Mutations in a minibinder designed against a Variovorax DUF192 domain-containing protein

The starting design is a 90-residue helical minibinder that sits against its target, a DUF192 domain-containing protein from Variovorax, mainly through helix 1. All structures and binding outcomes here are computed, not measured.

Target sequence: MRIVSLRSPQAQPFGPVRVAERGWDRTRGLLGRPRLAASEGLLIARCSSVHTVGMRYPIDVVFLDRSGQIVRIVERLKPMRMAWCPGAARVLELNAGQARHLALMPGLKLSGW

Starting binder sequence: DKALEALLGFVEDAIEFLKSYKAYYKRKLKTAGGEEAAELARKIKLADKLIPELGKIAKKMKDGTYDPKTDGRKAAEKLAIVFKVFMPNQ

Backbone model:
């Protein structure tokens, strides 16, 4: 998987962010991977839904449109839950609390992938 | 106890997802054509079937008539369809 630093208008670049572009990496998300370190993230291409079946910790879920604009954030999505954002083009998964720490909010445009 | 609460929460999430999917894509179906329209219509019909089936199971969990063996198997089968058809990751 490719590793990048993402940029936000309000903060310095953050990461490392792994980019899941194809195949099982996109399907699995964080399942079966080590818990993210504080600033780590997973950016999933061509994705508008998330489930946390099989996970043991909550995550923050950031839905992005095709332009990289944040259209919805679900904070602290617990294990054994799911979320969907119609029309989203990518999903950024972060540690629970990280979206707030980075001051992410709907309308902000992320870049760097 | 806690496992049942978690499963109920997930079943309810799946129902909300399917309802939202149906509402969103019914609008897009009005302007879609060809194979895209046929696929959306098929998925909408499947969502229409799954919603009440999952709802019945959720009701059993809430009213105490849930049987883990039979109802649990049904829930797992229907949720697998939701993952396969509506959350393909591609």
């Amino acid at each position: 998987m490719r590793i990048v630093s993402l940029r936000s208008p309000q903060a310095q670049p953050f990461g490392p962010v792994r980019v899941a572009e194809r195949g099982w990496d996109r399907t699995r998300g964080l399942l079966g991977r080590p818990r993210l370190a504080a600033s780590e993230g997973l950016l999933i291409a061509r994705c508008s839904s998330v489930h946390t079946v099989g996970m043991r910790y909550p995550i923050d879920v950031v839905f992005l449109d095709r332009s990289g604009q944040i259209v919805r954030i679900v904070e602290r999505l617990k294990p054994m839950r799911m979320a969907w954002c119609p029309g989203a083009a990518r999903v950024l998964e972060l540690n629970a609390g990280q979206a707030r720490h980075l001051a992410l909010m709907p309308g902000l445009k992320l870049s760097g992938w | 106890d806690k496992a049942l609460e978690a499963l109920l929460g997930f079943v309810e999430d799946a129902i909300e997802f399917l309802k939202s999917y149906k509402a969103y894509y019914k609008r897009k179906l009005k302007t879609a054509g060809g194979e895209e329209a046929a696929e959306l219509a098929r998925k909408i019909k499947l969502a229409d079937k799954l919603i009440p089936e999952l709802g019945k199971i959720a009701k059993k969990m809430k009213d105490g008539t849930y049987d883990p063996k039979t109802d649990g198997r049904k829930a797992a089968e229907k949720l697998a369809i939701v993952f396969k058809v509506f959350m393909p990751n591609q």

Along binder helix 1, A6, F10, D13 and F17 cover the target's M80 to M82, with F10 also reaching target H51 and V53. Binder F17, S20, Y21, Y24 and Y25 gather around target W84. F83 in binder helix 3 and M87 in the following loop meet target H51, while binder N89 reaches target R26. Each round mutates the baseline, the best design so far.

Round 1. Following F10E, the target is predicted to be bound far worse than by the baseline. The phenylalanine lies against target H51, V53, M80, R81 and M82, whereas the mutant yields no reliable bound structure. Burying a carboxylate in this largely nonpolar patch is probably too costly, even with an arginine nearby.

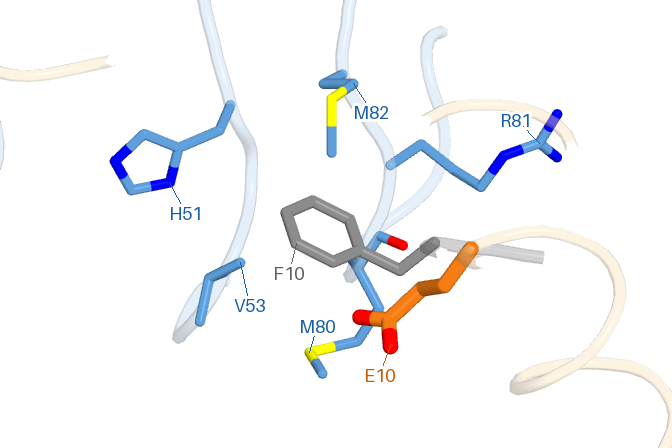
F10E beside target H51, V53, M80, R81 and M82, with the old side chain in gray, the new one in orange and target residues in blue. In every panel, a dashed line is a polar contact in that particular model; a bond that most other predictions lack is treated as absent in the text.

Round 2. D13N leaves the modelled complex about as stable as before. Asparagine loses the salt bridge to target R81 but keeps the packing on R81 and M82 and the hydrogen bond to the M82 backbone. Elsewhere, binder F83 gains target V53, while binder A6 and F10 lose target M80 and H51, respectively. The charge appears dispensable, and the baseline keeps D13.

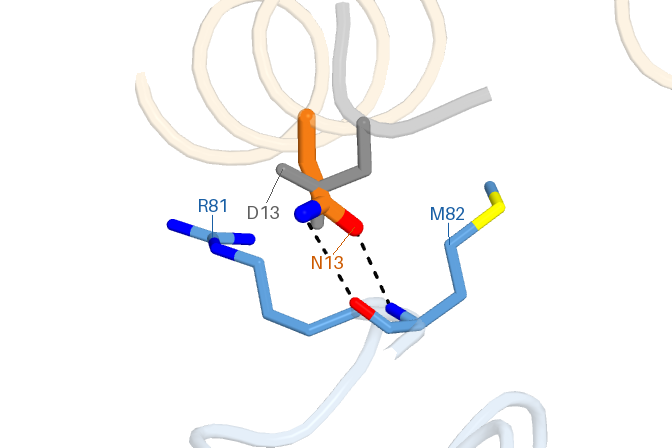
D13N with target R81 and M82.

Round 3. Following F83Y, the binder is predicted to bind more weakly. Both rings rest on target H51, so the contacts do not explain the loss. The added hydroxyl may be hard to accommodate at this spot on helix 3.

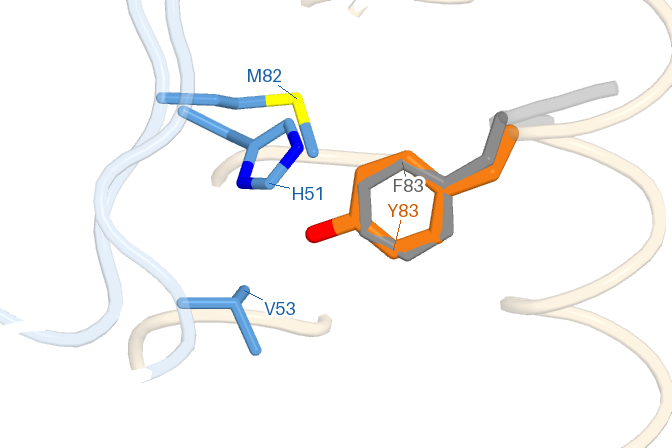
F83Y near target H51, V53 and M82.

Round 4. With M87H, the target is expected to be bound less well than by the baseline. Methionine reaches from the binder loop to target S49, H51 and M82, but histidine makes no lasting contact, and binder Y24 also loses target W84. A rigid, polar ring seems a poor substitute for a flexible, nonpolar chain.

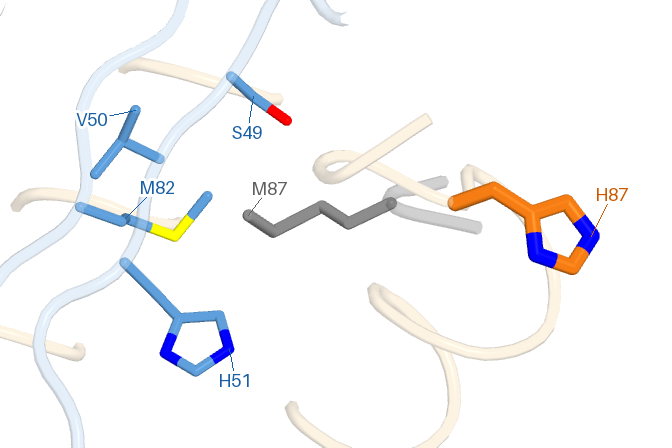
M87H near target S49, V50, H51 and M82.

Round 5. The computed outcome of N89H is an essentially unchanged stability. Asparagine lies against target R26 and hydrogen bonds to it through the backbone, and histidine also packs and hydrogen bonds there. The exchange looks even, and N89 stays.

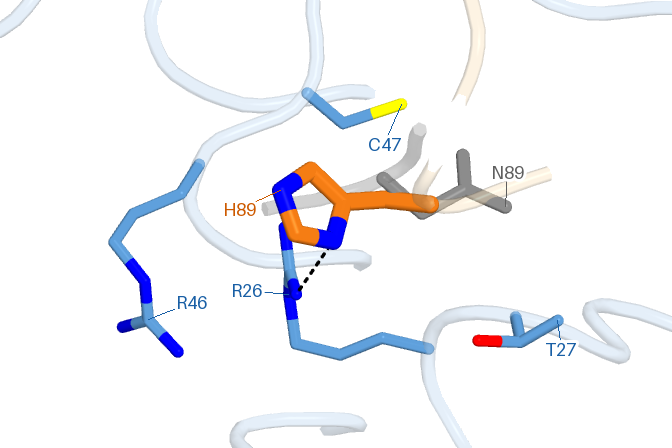
N89H near target R26, T27, R46 and C47.

Round 6. Following A6W, predicted binding is weaker. Tryptophan, like alanine, touches only target M80, while binder M87 loses target H51. The bulky indole near the start of helix 1 may shift how the binder sits.

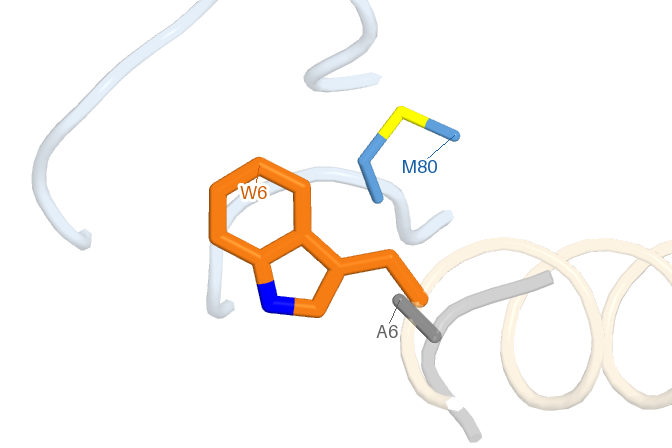
A6W with target M80.

Round 7. After A6L, the target is predicted to be bound about as well as by the baseline. Leucine keeps the contact with target M80 and finds no new partner. There appears to be room for a medium-sized side chain, but little reward for it.

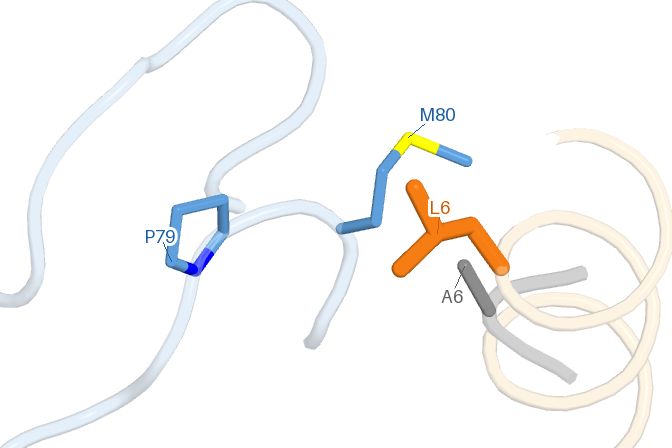
A6L near target P79 and M80.

Round 8. A6M leaves the modelled complex about as stable as the baseline. Methionine also meets only target M80, suggesting that its flexibility lets it fit without adding useful packing. A6 is retained.

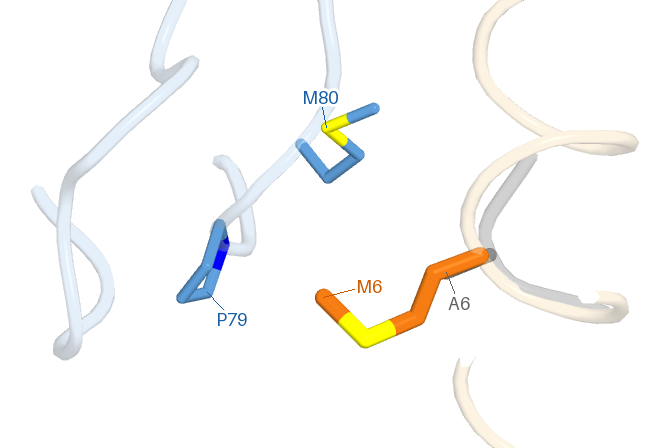
A6M near target P79 and M80.

Round 9. Following F83W, the binder is expected to bind more weakly. Tryptophan still contacts target H51, but binder F10 and M87 both lose that residue. Together with the tyrosine result, this suggests that enlarging position 83 crowds the site.

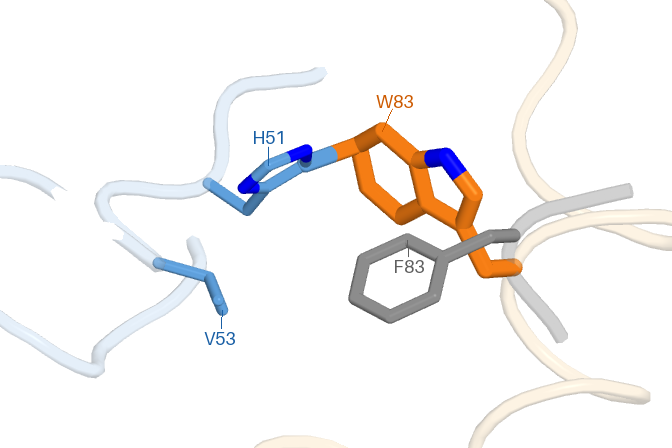
F83W near target H51 and V53.

Round 10. With M61I, the target is predicted to be bound about as well as before. Neither side chain at this helix 2 position makes steady contact with the target, so a swap between nonpolar residues plausibly goes unnoticed at the interface. It is not carried forward.

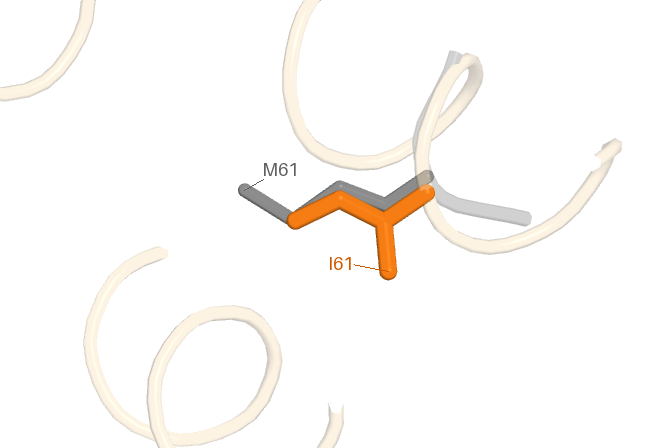
M61I, with no target residue close enough to be drawn.

Round 11. F83I stabilizes the modelled complex and enters the baseline. Isoleucine packs against target H51 just as phenylalanine does, so no new contact accounts for the gain. Since both larger aromatics fare worse, a compact aliphatic side chain probably fits this space more comfortably.

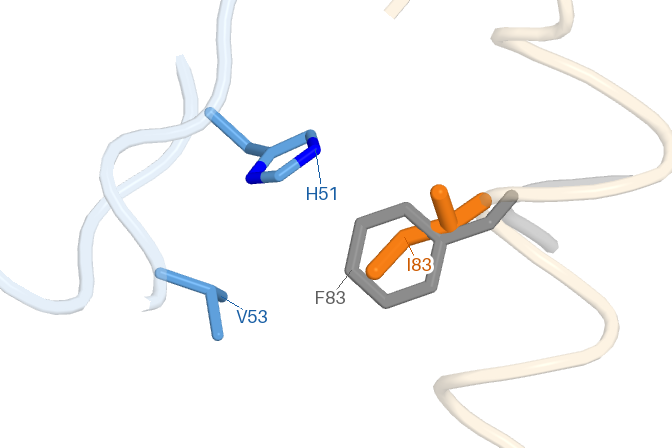
F83I near target H51 and V53.

Round 12. Following Y21S, the binder is predicted to bind more strongly. Serine gives up the tyrosine's contact with target W84, but its neighbours on helix 1 gain: E16 now packs on W84, S20 hydrogen bonds to it, and F17 reaches target S49. Removing the ring may let the helix settle better against the target. The baseline now carries F83I and Y21S.

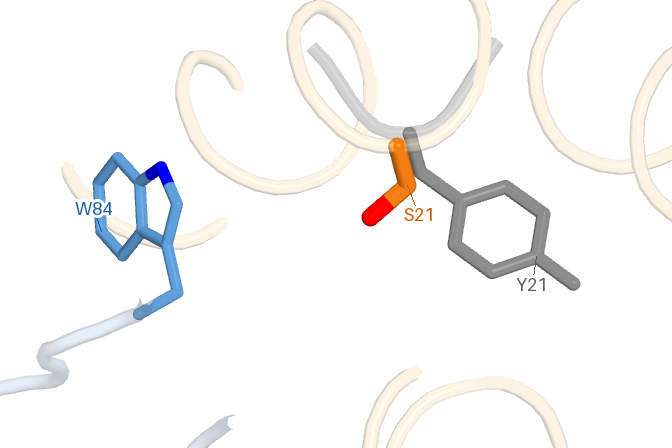
Y21S with target W84.

Round 13. Following F17W, the target is predicted to be bound far worse than by the baseline. Both side chains touch target S49, M82 and W84, so the contacts alone offer no explanation. The larger indole may overfill a space that suits a phenyl ring.

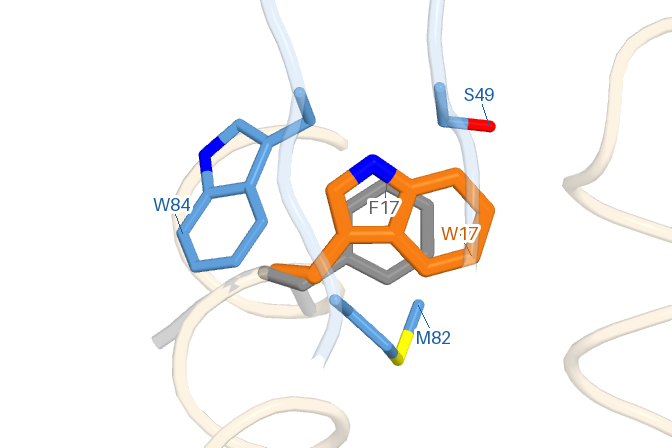
F17W with target S49, M82 and W84.

Round 14. The computed outcome of F10L is a complex of about the same stability. Leucine holds target V53, M80, R81 and M82 but loses H51, and binder F17 loses target M82. Set beside F10E, this suggests that nonpolar character matters more here than aromaticity. The baseline keeps F10.

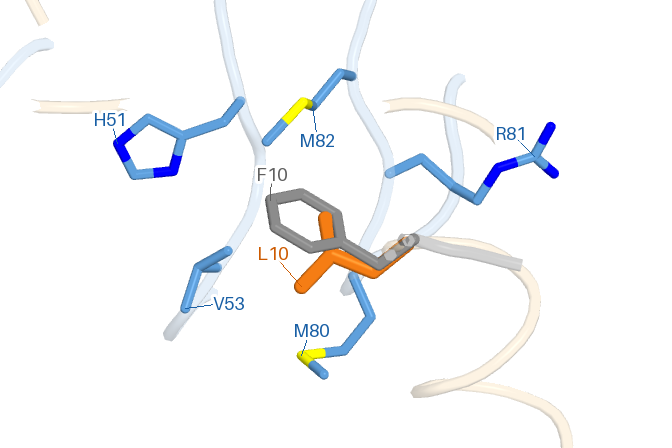
F10L near target H51, V53, M80, R81 and M82.

Round 15. After E16R, the binder is expected to bind about as strongly as before. Arginine keeps the packing on target W84 while bringing its positive charge close to target R81. Any repulsion seems minor, perhaps because solvent screens it.

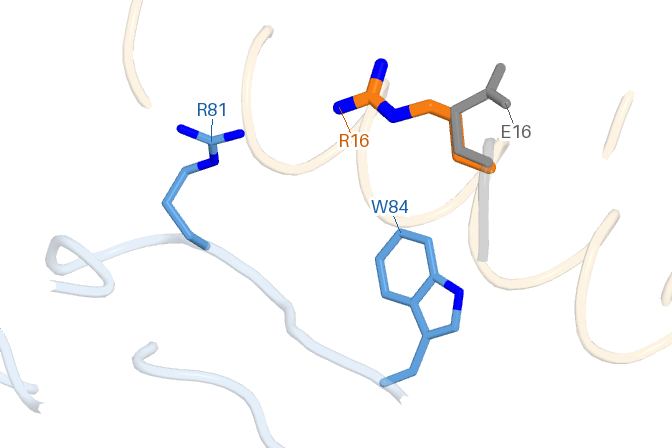
E16R with target R81 and W84.

Round 16. With E16Q, the target is predicted to be bound about as well as by the baseline. Glutamine also lies against target W84. Negative, positive and neutral side chains thus perform alike, implying that the contact depends little on charge. E16 stays.

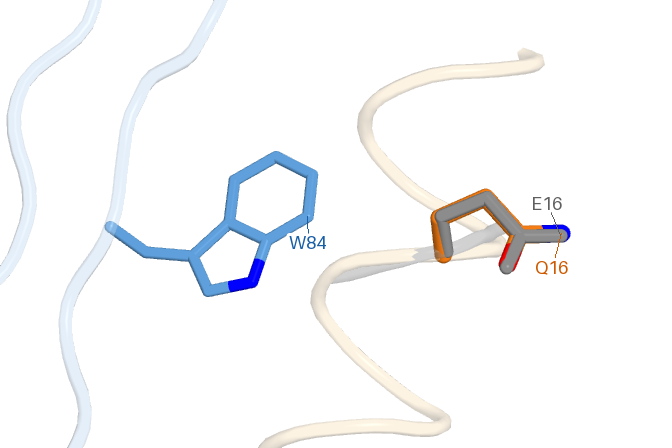
E16Q with target W84.

Round 17. S20K destabilizes the modelled complex. Lysine still packs on target W84 but loses the hydrogen bond that serine makes to it. That loss, the extra length, or both may be responsible, and S20 is retained.

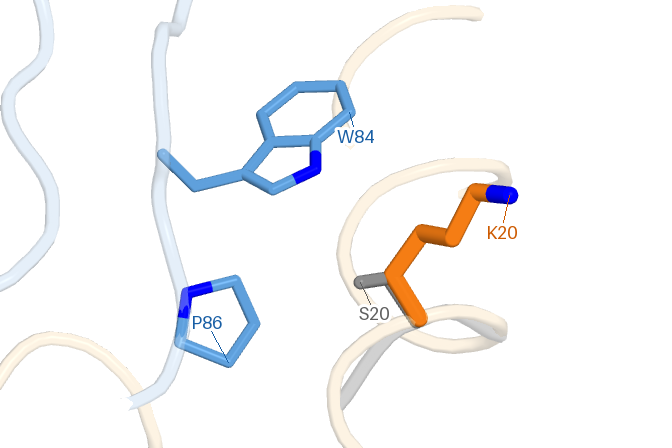
S20K near target W84 and P86.

The best design overall carries F83I and Y21S. It has a confidently modelled interface and is predicted to bind far better than the starting design.

Final binder sequence: DKALEALLGFVEDAIEFLKSSKAYYKRKLKTAGGEEAAELARKIKLADKLIPELGKIAKKMKDGTYDPKTDGRKAAEKLAIVIKVFMPNQ

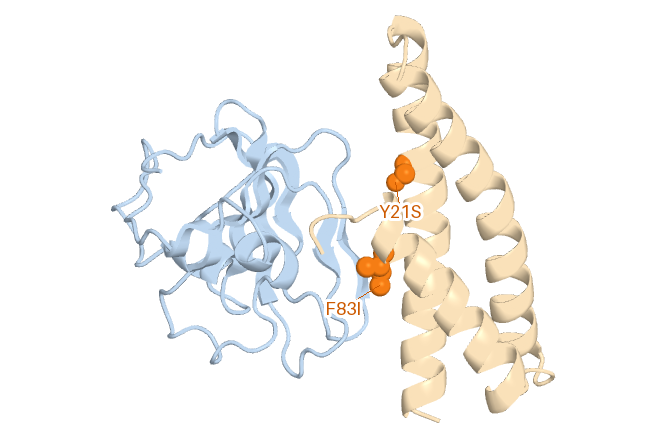
The final complex, with the target in pale blue, the binder in pale orange and the side chains that differ from the start as orange spheres.

For this target, the predictions favor closely fitted, mostly nonpolar packing over H51, V53 and the stretch from M80 to W84. On binder helix 1, they favor phenylalanine or leucine at position 10, phenylalanine at 17 against target S49, M82 and W84, and serine at 20 to hydrogen bond with W84, with a small residue such as serine at 21. Around target H51, they favor a compact isoleucine at binder position 83 and a flexible methionine at 87.

Binder position 13 accepts aspartate or asparagine, both of which hydrogen bond to the target's M82 backbone, and positions 6, 16 and 89 allow some latitude. The predictions disfavor glutamate at 10, lysine at 20, histidine at 87, tyrosine at 83 and tryptophan at 6, 17 or 83. Both predicted gains come from replacing an aromatic residue with a smaller one, so fit appears to count for more than bulk.